The site on this DUF4258 domain-containing protein poses a problem of mixed chemistry. Arginines and lysines surround a strand surface bearing valine, phenylalanine and tyrosine, while an adjoining helix presents glutamates and a histidine. A binder has to cover the nonpolar patches while accommodating the charges beside them. All structures and binding effects here are model predictions, and experiments might show otherwise.

Target sequence: MDFSDAIFSEHAKSEAERRDIPEDVIRQCLSRPSLVRNVRSGRVVVQREIAFGDPPRHYLLRIFVDIDRSPPRVVTVYRTSKIAKYIGAP

Starting binder, an 88-residue minibinder: MARRYRRATEEEAEALERELRRIIREYFRENGIPPEYEPYYRRYIRWFRRKLREGVLSREEALEEFRANVENFPEMIDDAPEVFLPNP

Modelled complex:
Amino acid sequence: MDFSDAIFSEHAKSEAERRDIPEDVIRQCLSRPSLVRNVRSGRVVVQREIAFGDPPRHYLLRIFVDIDRSPPRVVTVYRTSKIAKYIGAP
Amino acid sequence: MARRYRRATEEEAEALERELRRIIREYFRENGIPPEYEPYYRRYIRWFRRKLREGVLSREEALEEFRANVENFPEMIDDAPEVFLPNP
Repeated sequence: MDFSDAIFSEHAKSEAERRDIPEDVIRQCLSRPSLVRNVRSGRVVVQREIAFGDPPRHYLLRIFVDIDRSPPRVVTVYRTSKIAKYIGAP
Repeated sequence: MARRYRRATEEEAEALERELRRIIREYFRENGIPPEYEPYYRRYIRWFRRKLREGVLSREEALEEFRANVENFPEMIDDAPEVFLPNP
């Protein structure tokens, strides 16, 4: 699935900057997600593992996207070290 | 990027803030989230209030974006609680 046409809400832009998540990393995840999960009708979370920091450590980037509009809208983004919670499940 | 609207008055900003506080208190109550978490959202409420005063967001946009974000708060609190902490 490809969400590269999504636009960012103003709050999502602000949070990405505050959390030091580069826009190009977010756009790569939107265009080539590792996993897409339905959150509810009209909302998905778009996920991809990323390396971040010095030294680099593994995180899961989670991007919440409203798909019940055109274009889709990025609601927020964050990274978490709790990768197994989302992609290692039985 | 930022859209420009008429800059809201102080009265309009206060009205928005009251509504945002109401929205999050109702959400926490409906979902069994303890009210002591409310101070962690003060930064979010102040941010939306500021964007309304700056004409970056309309009232309708601010309400829409805030409501959309509140739904994600339980997972975000579990995954990355530092997102919600007050500035040091």

The binder's second helix lies against the target helix carrying His11, its third helix crosses the target's strands, and the following loop and fourth helix reach the target's Lys85 and Arg19. Each candidate is made from the working design, the best one so far.

## Candidate 1

With D78M, the complex is likely looser than with the starting design. The binder's loop residue Asp78 forms a salt bridge with target Lys85 and a backbone hydrogen bond to target Lys82. Methionine keeps the backbone bond but cannot pair with a charge, which plausibly explains the decline. The edit is dropped.

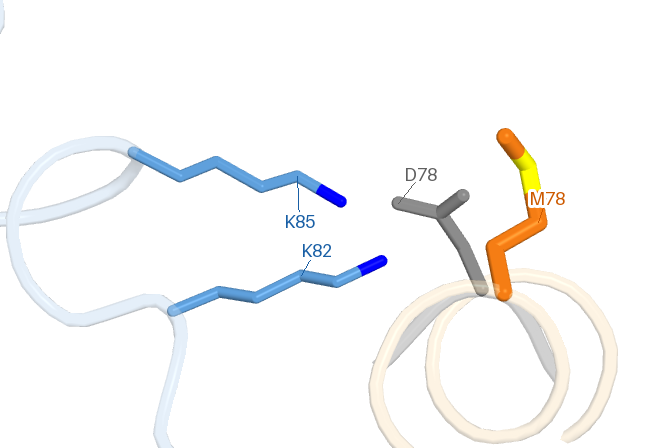
D78M near target Lys82 and Lys85, with the old side chain gray, the new one orange and target residues blue. Only one of the repeated predictions is pictured each time, with dashes for its possible hydrogen bonds; some don't hold up in repeat predictions, and the text doesn't count them.

## Candidate 2

When F48W+E64V is introduced, predicted binding holds steady. In the binder's second helix, tryptophan rests against target His11 as phenylalanine does. In the third, valine gives up Glu64's salt bridges to target Arg69 and Arg73. Those bridges appear dispensable, unless the tryptophan compensates. The working design stays.

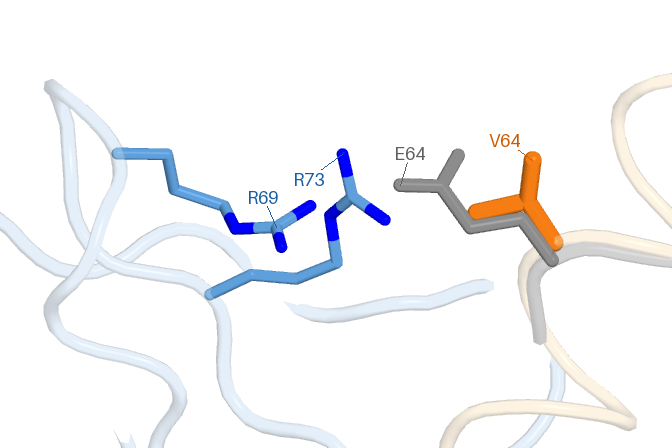
E64V beside target Arg69 and Arg73.

## Candidate 3

For M1I+E65M, predicted binding deteriorates sharply, and neither edit is kept. The binder's Met1 only grazes the target, but its third-helix Glu65 hydrogen-bonds to the backbone of target Glu10 and His11. A carboxylate suits the exposed amides at the start of a helix, whereas methionine merely leans on His11. That loss is the likelier cause, though the edits are not tested separately.

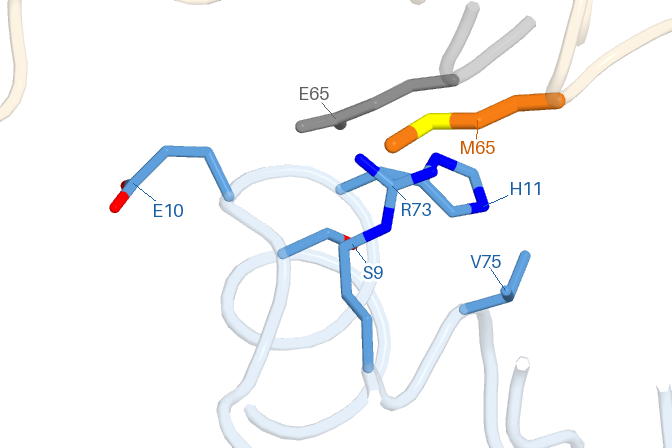
E65M among target Ser9, Glu10, His11, Arg73 and Val75.

## Candidate 4

In this binder, Y44S+N69Y boosts predicted binding and gives a new working design. The binder's second-helix Tyr44 lies against target His11 and hydrogen-bonds to target Arg19; serine instead hydrogen-bonds to His11. On the third helix, Tyr69 settles against target His11 and Thr76, which asparagine scarcely reaches. The histidine thus gets a small polar partner and a ring from another direction. The gain belongs to the pair.

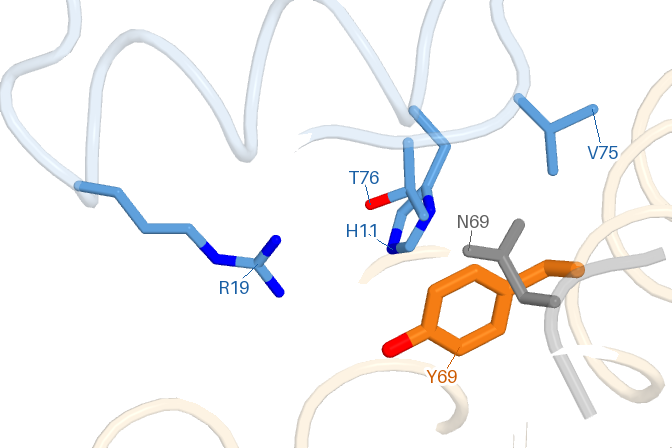
N69Y with target His11, Arg19, Val75 and Thr76.

## Candidate 5

With R4M+S44N+E64Q+F84I included, the binder is expected to track the working design closely. Binder position 4 has no stable contact either way, and Asn44 preserves the hydrogen bond to target His11. Gln64 loses the arginine salt bridges, again without a net cost. Fourth-helix Ile84 trades side-chain contact with target Arg19 for a backbone bond to it and contact with target Tyr78. None is carried forward.

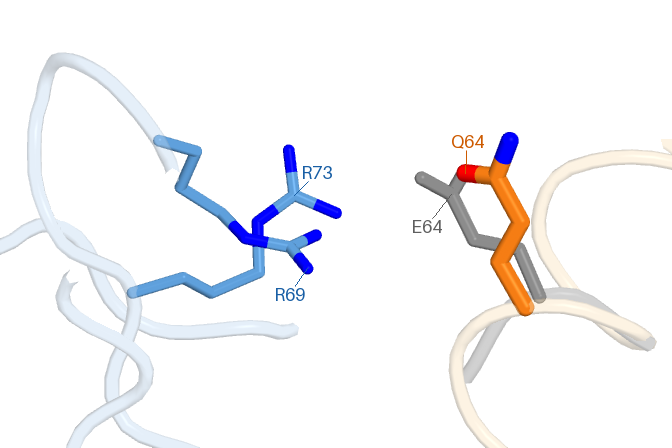
E64Q beside target Arg69 and Arg73.

## Candidate 6

The complex bearing F48E+E65S+A68S+E75Y is likely far looser, and the edits are discarded. No reliable placement emerges, so only the old contacts can be read. The binder's Phe48 and Ala68 cover target His11 and Val75, its Glu65 holds the target helix backbone, and its Glu75 pairs with target Arg62. Making packing residues polar while removing these acids could do harm in several ways.

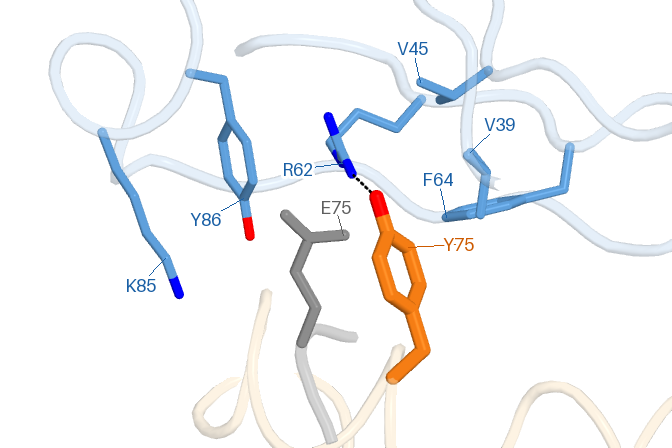
E75Y with target Val39, Val45, Arg62, Phe64, Lys85 and Tyr86.

## Candidate 7

When E71I is introduced, predicted binding declines steeply. The binder's third-helix Glu71 forms salt bridges with Arg40 and Arg43 on the target's strands. Isoleucine still touches Arg40 but leaves both charges unanswered. As a lone edit, this is good evidence that nonpolar contact cannot replace the acid here, and Glu71 stays.

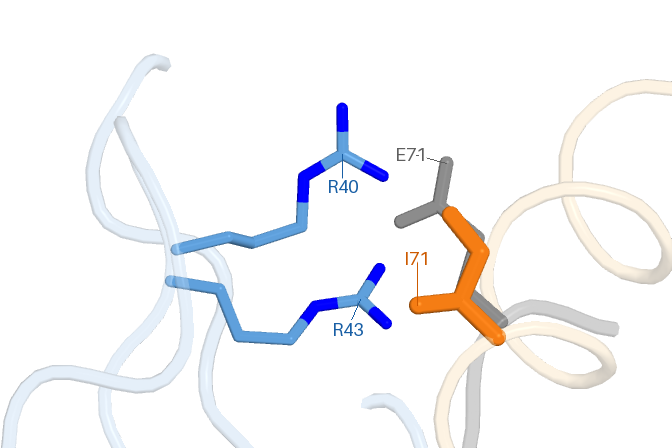
E71I facing target Arg40 and Arg43.

## Candidate 8

For W47M, predicted binding improves, and the edit joins the working design. The binder's second-helix Trp47 contacts target Glu10, His11 and Ser14, hydrogen-bonding to the serine. Methionine keeps only the packing against His11 and Ser14, but the binder's Lys51 gains a salt bridge to target Glu10, and its Val56 regains contact there. The slimmer side chain may let these neighbors approach.

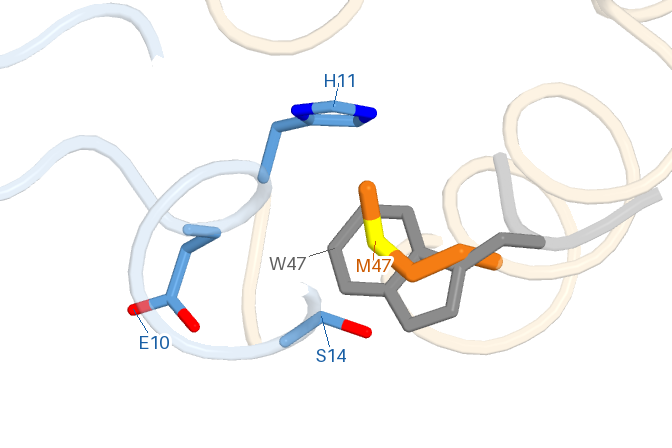
W47M against target Glu10, His11 and Ser14.

## Candidate 9

In this binder, R43M+R50M+K51H+L85Y reduces predicted binding and is set aside. In the binder's second helix, Met43 removes an unfavorable approach to target Arg18 but also a salt bridge to target Glu15, and His51 loses the bridge to target Glu10. Binder positions 50 and 85 are marginal before and after. Losing the partners of the target's acids is a reasonable explanation, though the blame cannot be divided.

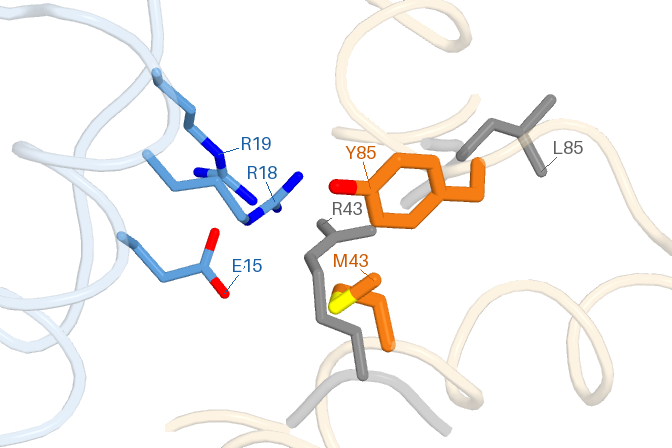
R43M and L85Y near target Glu15, Arg18 and Arg19.

## Candidate 10

With A2E+R42G+F84Y+L85G included, the binder is expected to outbind the working design, and all four edits are kept. Binder positions 2, 42 and 84 make no lasting target contact afterward. Loop residue Gly85 gains a backbone hydrogen bond to target Arg18, which leucine only brushes, and the binder's Met76 settles onto target Phe64, Thr76 and Tyr78. The benefit may come from an adjusted fit, with no single edit demonstrably responsible.

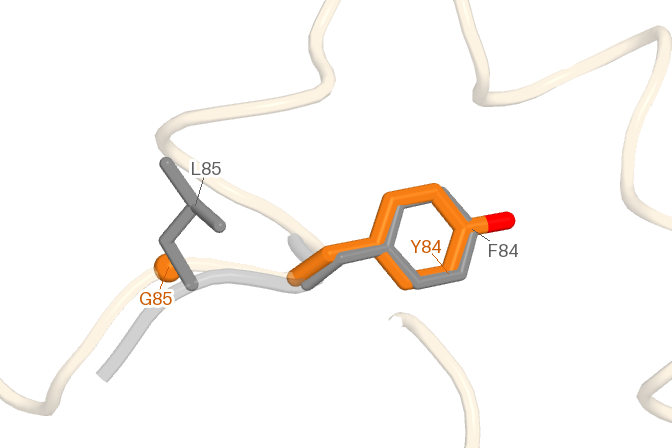
L85G and F84Y, with no target residue near enough to be drawn.

## Candidate 11

The complex bearing E64D+V83L is likely much looser, so the working design stands. The binder's Asp64 keeps the salt bridge to target Arg73 and adds one to Arg69. Fourth-helix Leu83 keeps Val83's backbone bond to target Arg19 but loses that to Arg18, along with contact with target Tyr78. The binder's Glu75 and Met76 also leave target Phe64. Disturbed packing may outweigh the salt bridges gained, though the contacts only partly explain so large a drop.

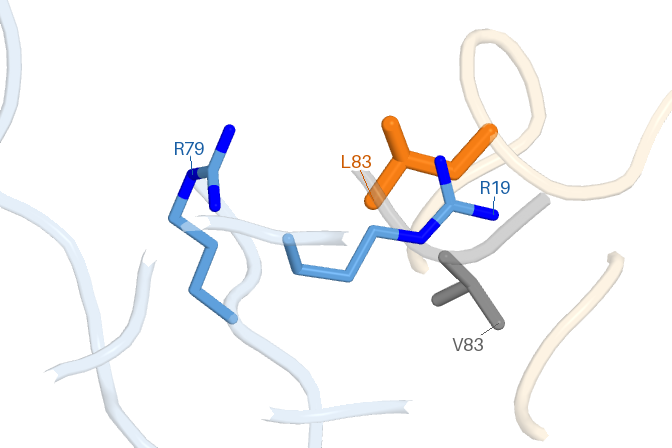
V83L near target Arg19 and Arg79, with the old binder laid onto the new pose.

## Candidate 12

When E64L+E71Q+N72Q+N87Y is introduced, predicted binding falls heavily, and the set is dropped. The binder's Gln71 hydrogen-bonds to target Arg43 but loses the salt bridge to Arg40. Gln72 retains asparagine's contacts with target Arg43 and Phe64, Leu64 gives up the bridge to target Arg73, and Tyr87 makes no lasting contact. The result fits a need for charge at binder position 71, as with isoleucine, without isolating it.

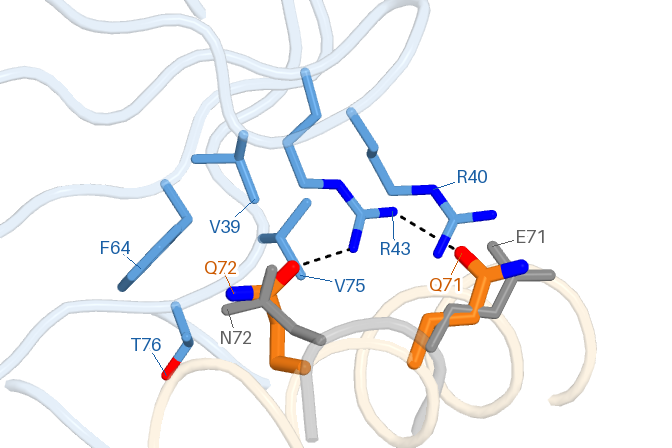
N72Q and E71Q among target Val39, Arg40, Arg43, Phe64, Val75 and Thr76.

## Candidate 13

For F48H, predicted binding persists unchanged. Histidine makes only glancing contact with target His11, where the binder's Phe48 sits firmly. With Met47 and Tyr69 of the binder also covering that residue, close contact from position 48 may be unnecessary. Phenylalanine is retained.

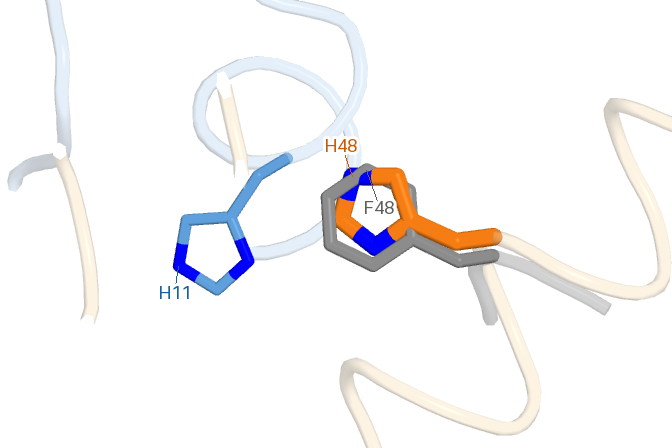
F48H next to target His11.

## Candidate 14

In this binder, M47F+G85A does not alter predicted binding and is not adopted. The binder's Phe47 adds contact with target Glu10, while its Lys51 loses the salt bridge there, suggesting that a ring and the lysine compete for that glutamate. Ala85 preserves the backbone bond to target Arg18, so that bond does not require glycine.

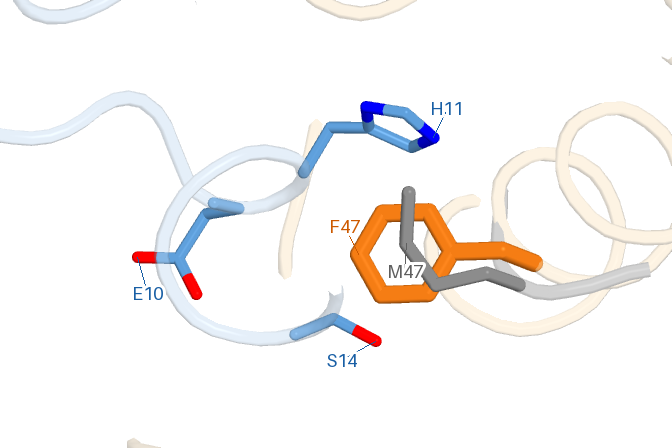
M47F against target Glu10, His11 and Ser14.

## Candidate 15

With E65T+Y69L+N72Q+D79S included, the binder is expected to underperform the working design badly, and no trustworthy pose emerges. The edits replace the binder's Glu65 at the target helix backbone, Tyr69 against target His11, Asn72 at target Arg43, and loop residue Asp79, which pairs with target Arg62, Lys82 and Lys85. Too much changes to single out a cause, and nothing is kept.

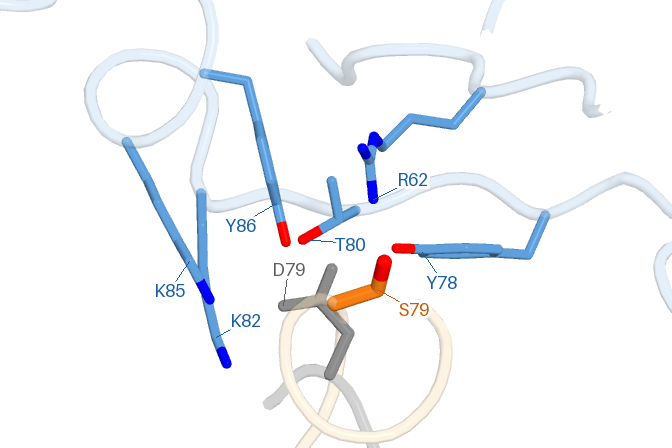
D79S near target Arg62, Tyr78, Lys82, Lys85 and Tyr86, with the variant laid onto the earlier design's pose.

## Candidate 16

The complex bearing S44I+N72A+E75T+E82L is likely far looser, and the working design stays. The binder's Ile44, Ala72 and fourth-helix Leu82 give up hydrogen bonds to target His11, Arg43 and Thr80, respectively. Ala72 and Thr75 also lose contact with target Phe64. New nonpolar contact, such as binder Leu82 against target Tyr78, apparently cannot repay these combined losses.

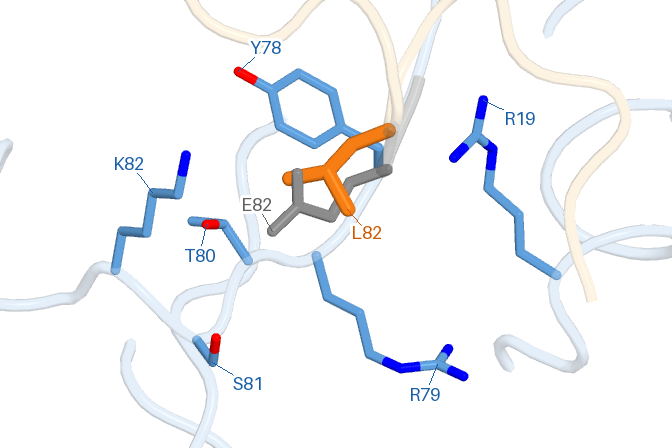
E82L near target Arg19, Tyr78, Thr80 and Lys82.

## Candidate 17

When D79N is introduced, predicted binding holds steady. Asparagine loses the binder's salt bridges from this position to target Arg62, Lys82 and Lys85, but stays against target Tyr78 and hydrogen-bonds to Thr80 and Lys82. The binder's Glu75 takes over pairing with target Arg62, which may cushion the change. Asp79 is retained.

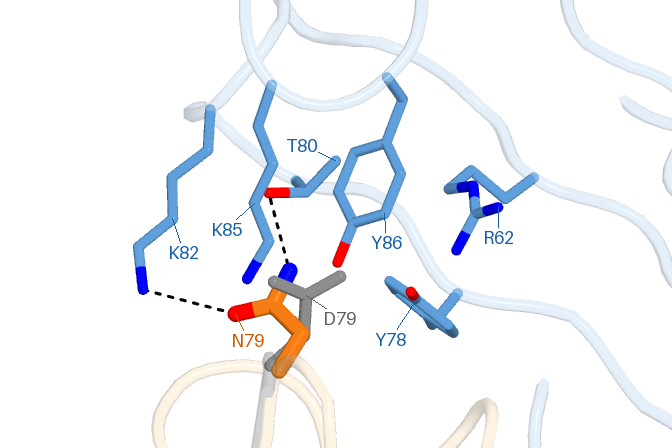
D79N among target Arg62, Tyr78, Thr80, Lys82, Lys85 and Tyr86.

## What the predictions favor

The best design is candidate 10, carrying A2E+R42G+Y44S+W47M+N69Y+F84Y+L85G. It is predicted to bind far better than the start, with a confidently modelled interface.

Final binder: MERRYRRATEEEAEALERELRRIIREYFRENGIPPEYEPYYGRSIRMFRRKLREGVLSREEALEEFRAYVENFPEMIDDAPEVYGPNP

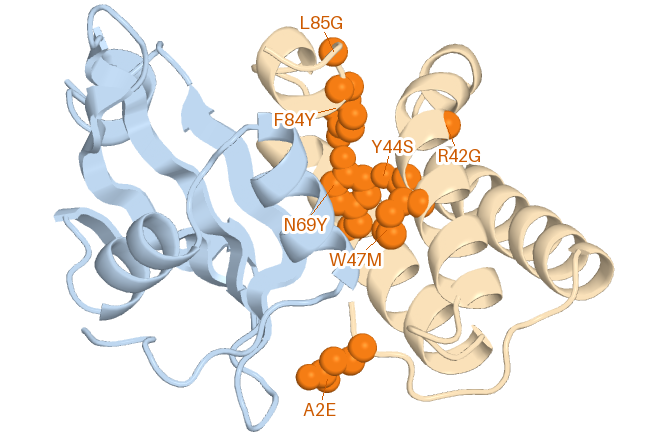
The final complex, with the target pale blue, the binder pale orange and side chains that differ from the start as orange spheres.

The predictions favor acids at particular places. The binder's Glu71, facing target Arg40, and Asp78, facing target Lys85, have support from single edits. Binder Glu65 at the start of the target helix also looks important: every candidate replacing it fares far worse, though always with other edits present. Charge seems less necessary at binder position 64, and position 79 accepts asparagine.

Around target His11, the favored binder arrangement is a small hydrogen-bonding residue at 44 together with tyrosine at 69, and methionine rather than tryptophan at 47, with Lys51 reaching target Glu10. Position 48 tolerates different rings. Over the target's strands, the best model uses binder Ala68 against Val75, Asn72 to bond with Arg43, and Glu75 and Met76 to cover Phe64. Binder Val83 and a small residue at 85 accompany backbone bonds to target Arg18.

The predictions argue against swapping the key acids for nonpolar side chains, removing several hydrogen bonds at once, or assuming that extra salt bridges will make up for lost packing.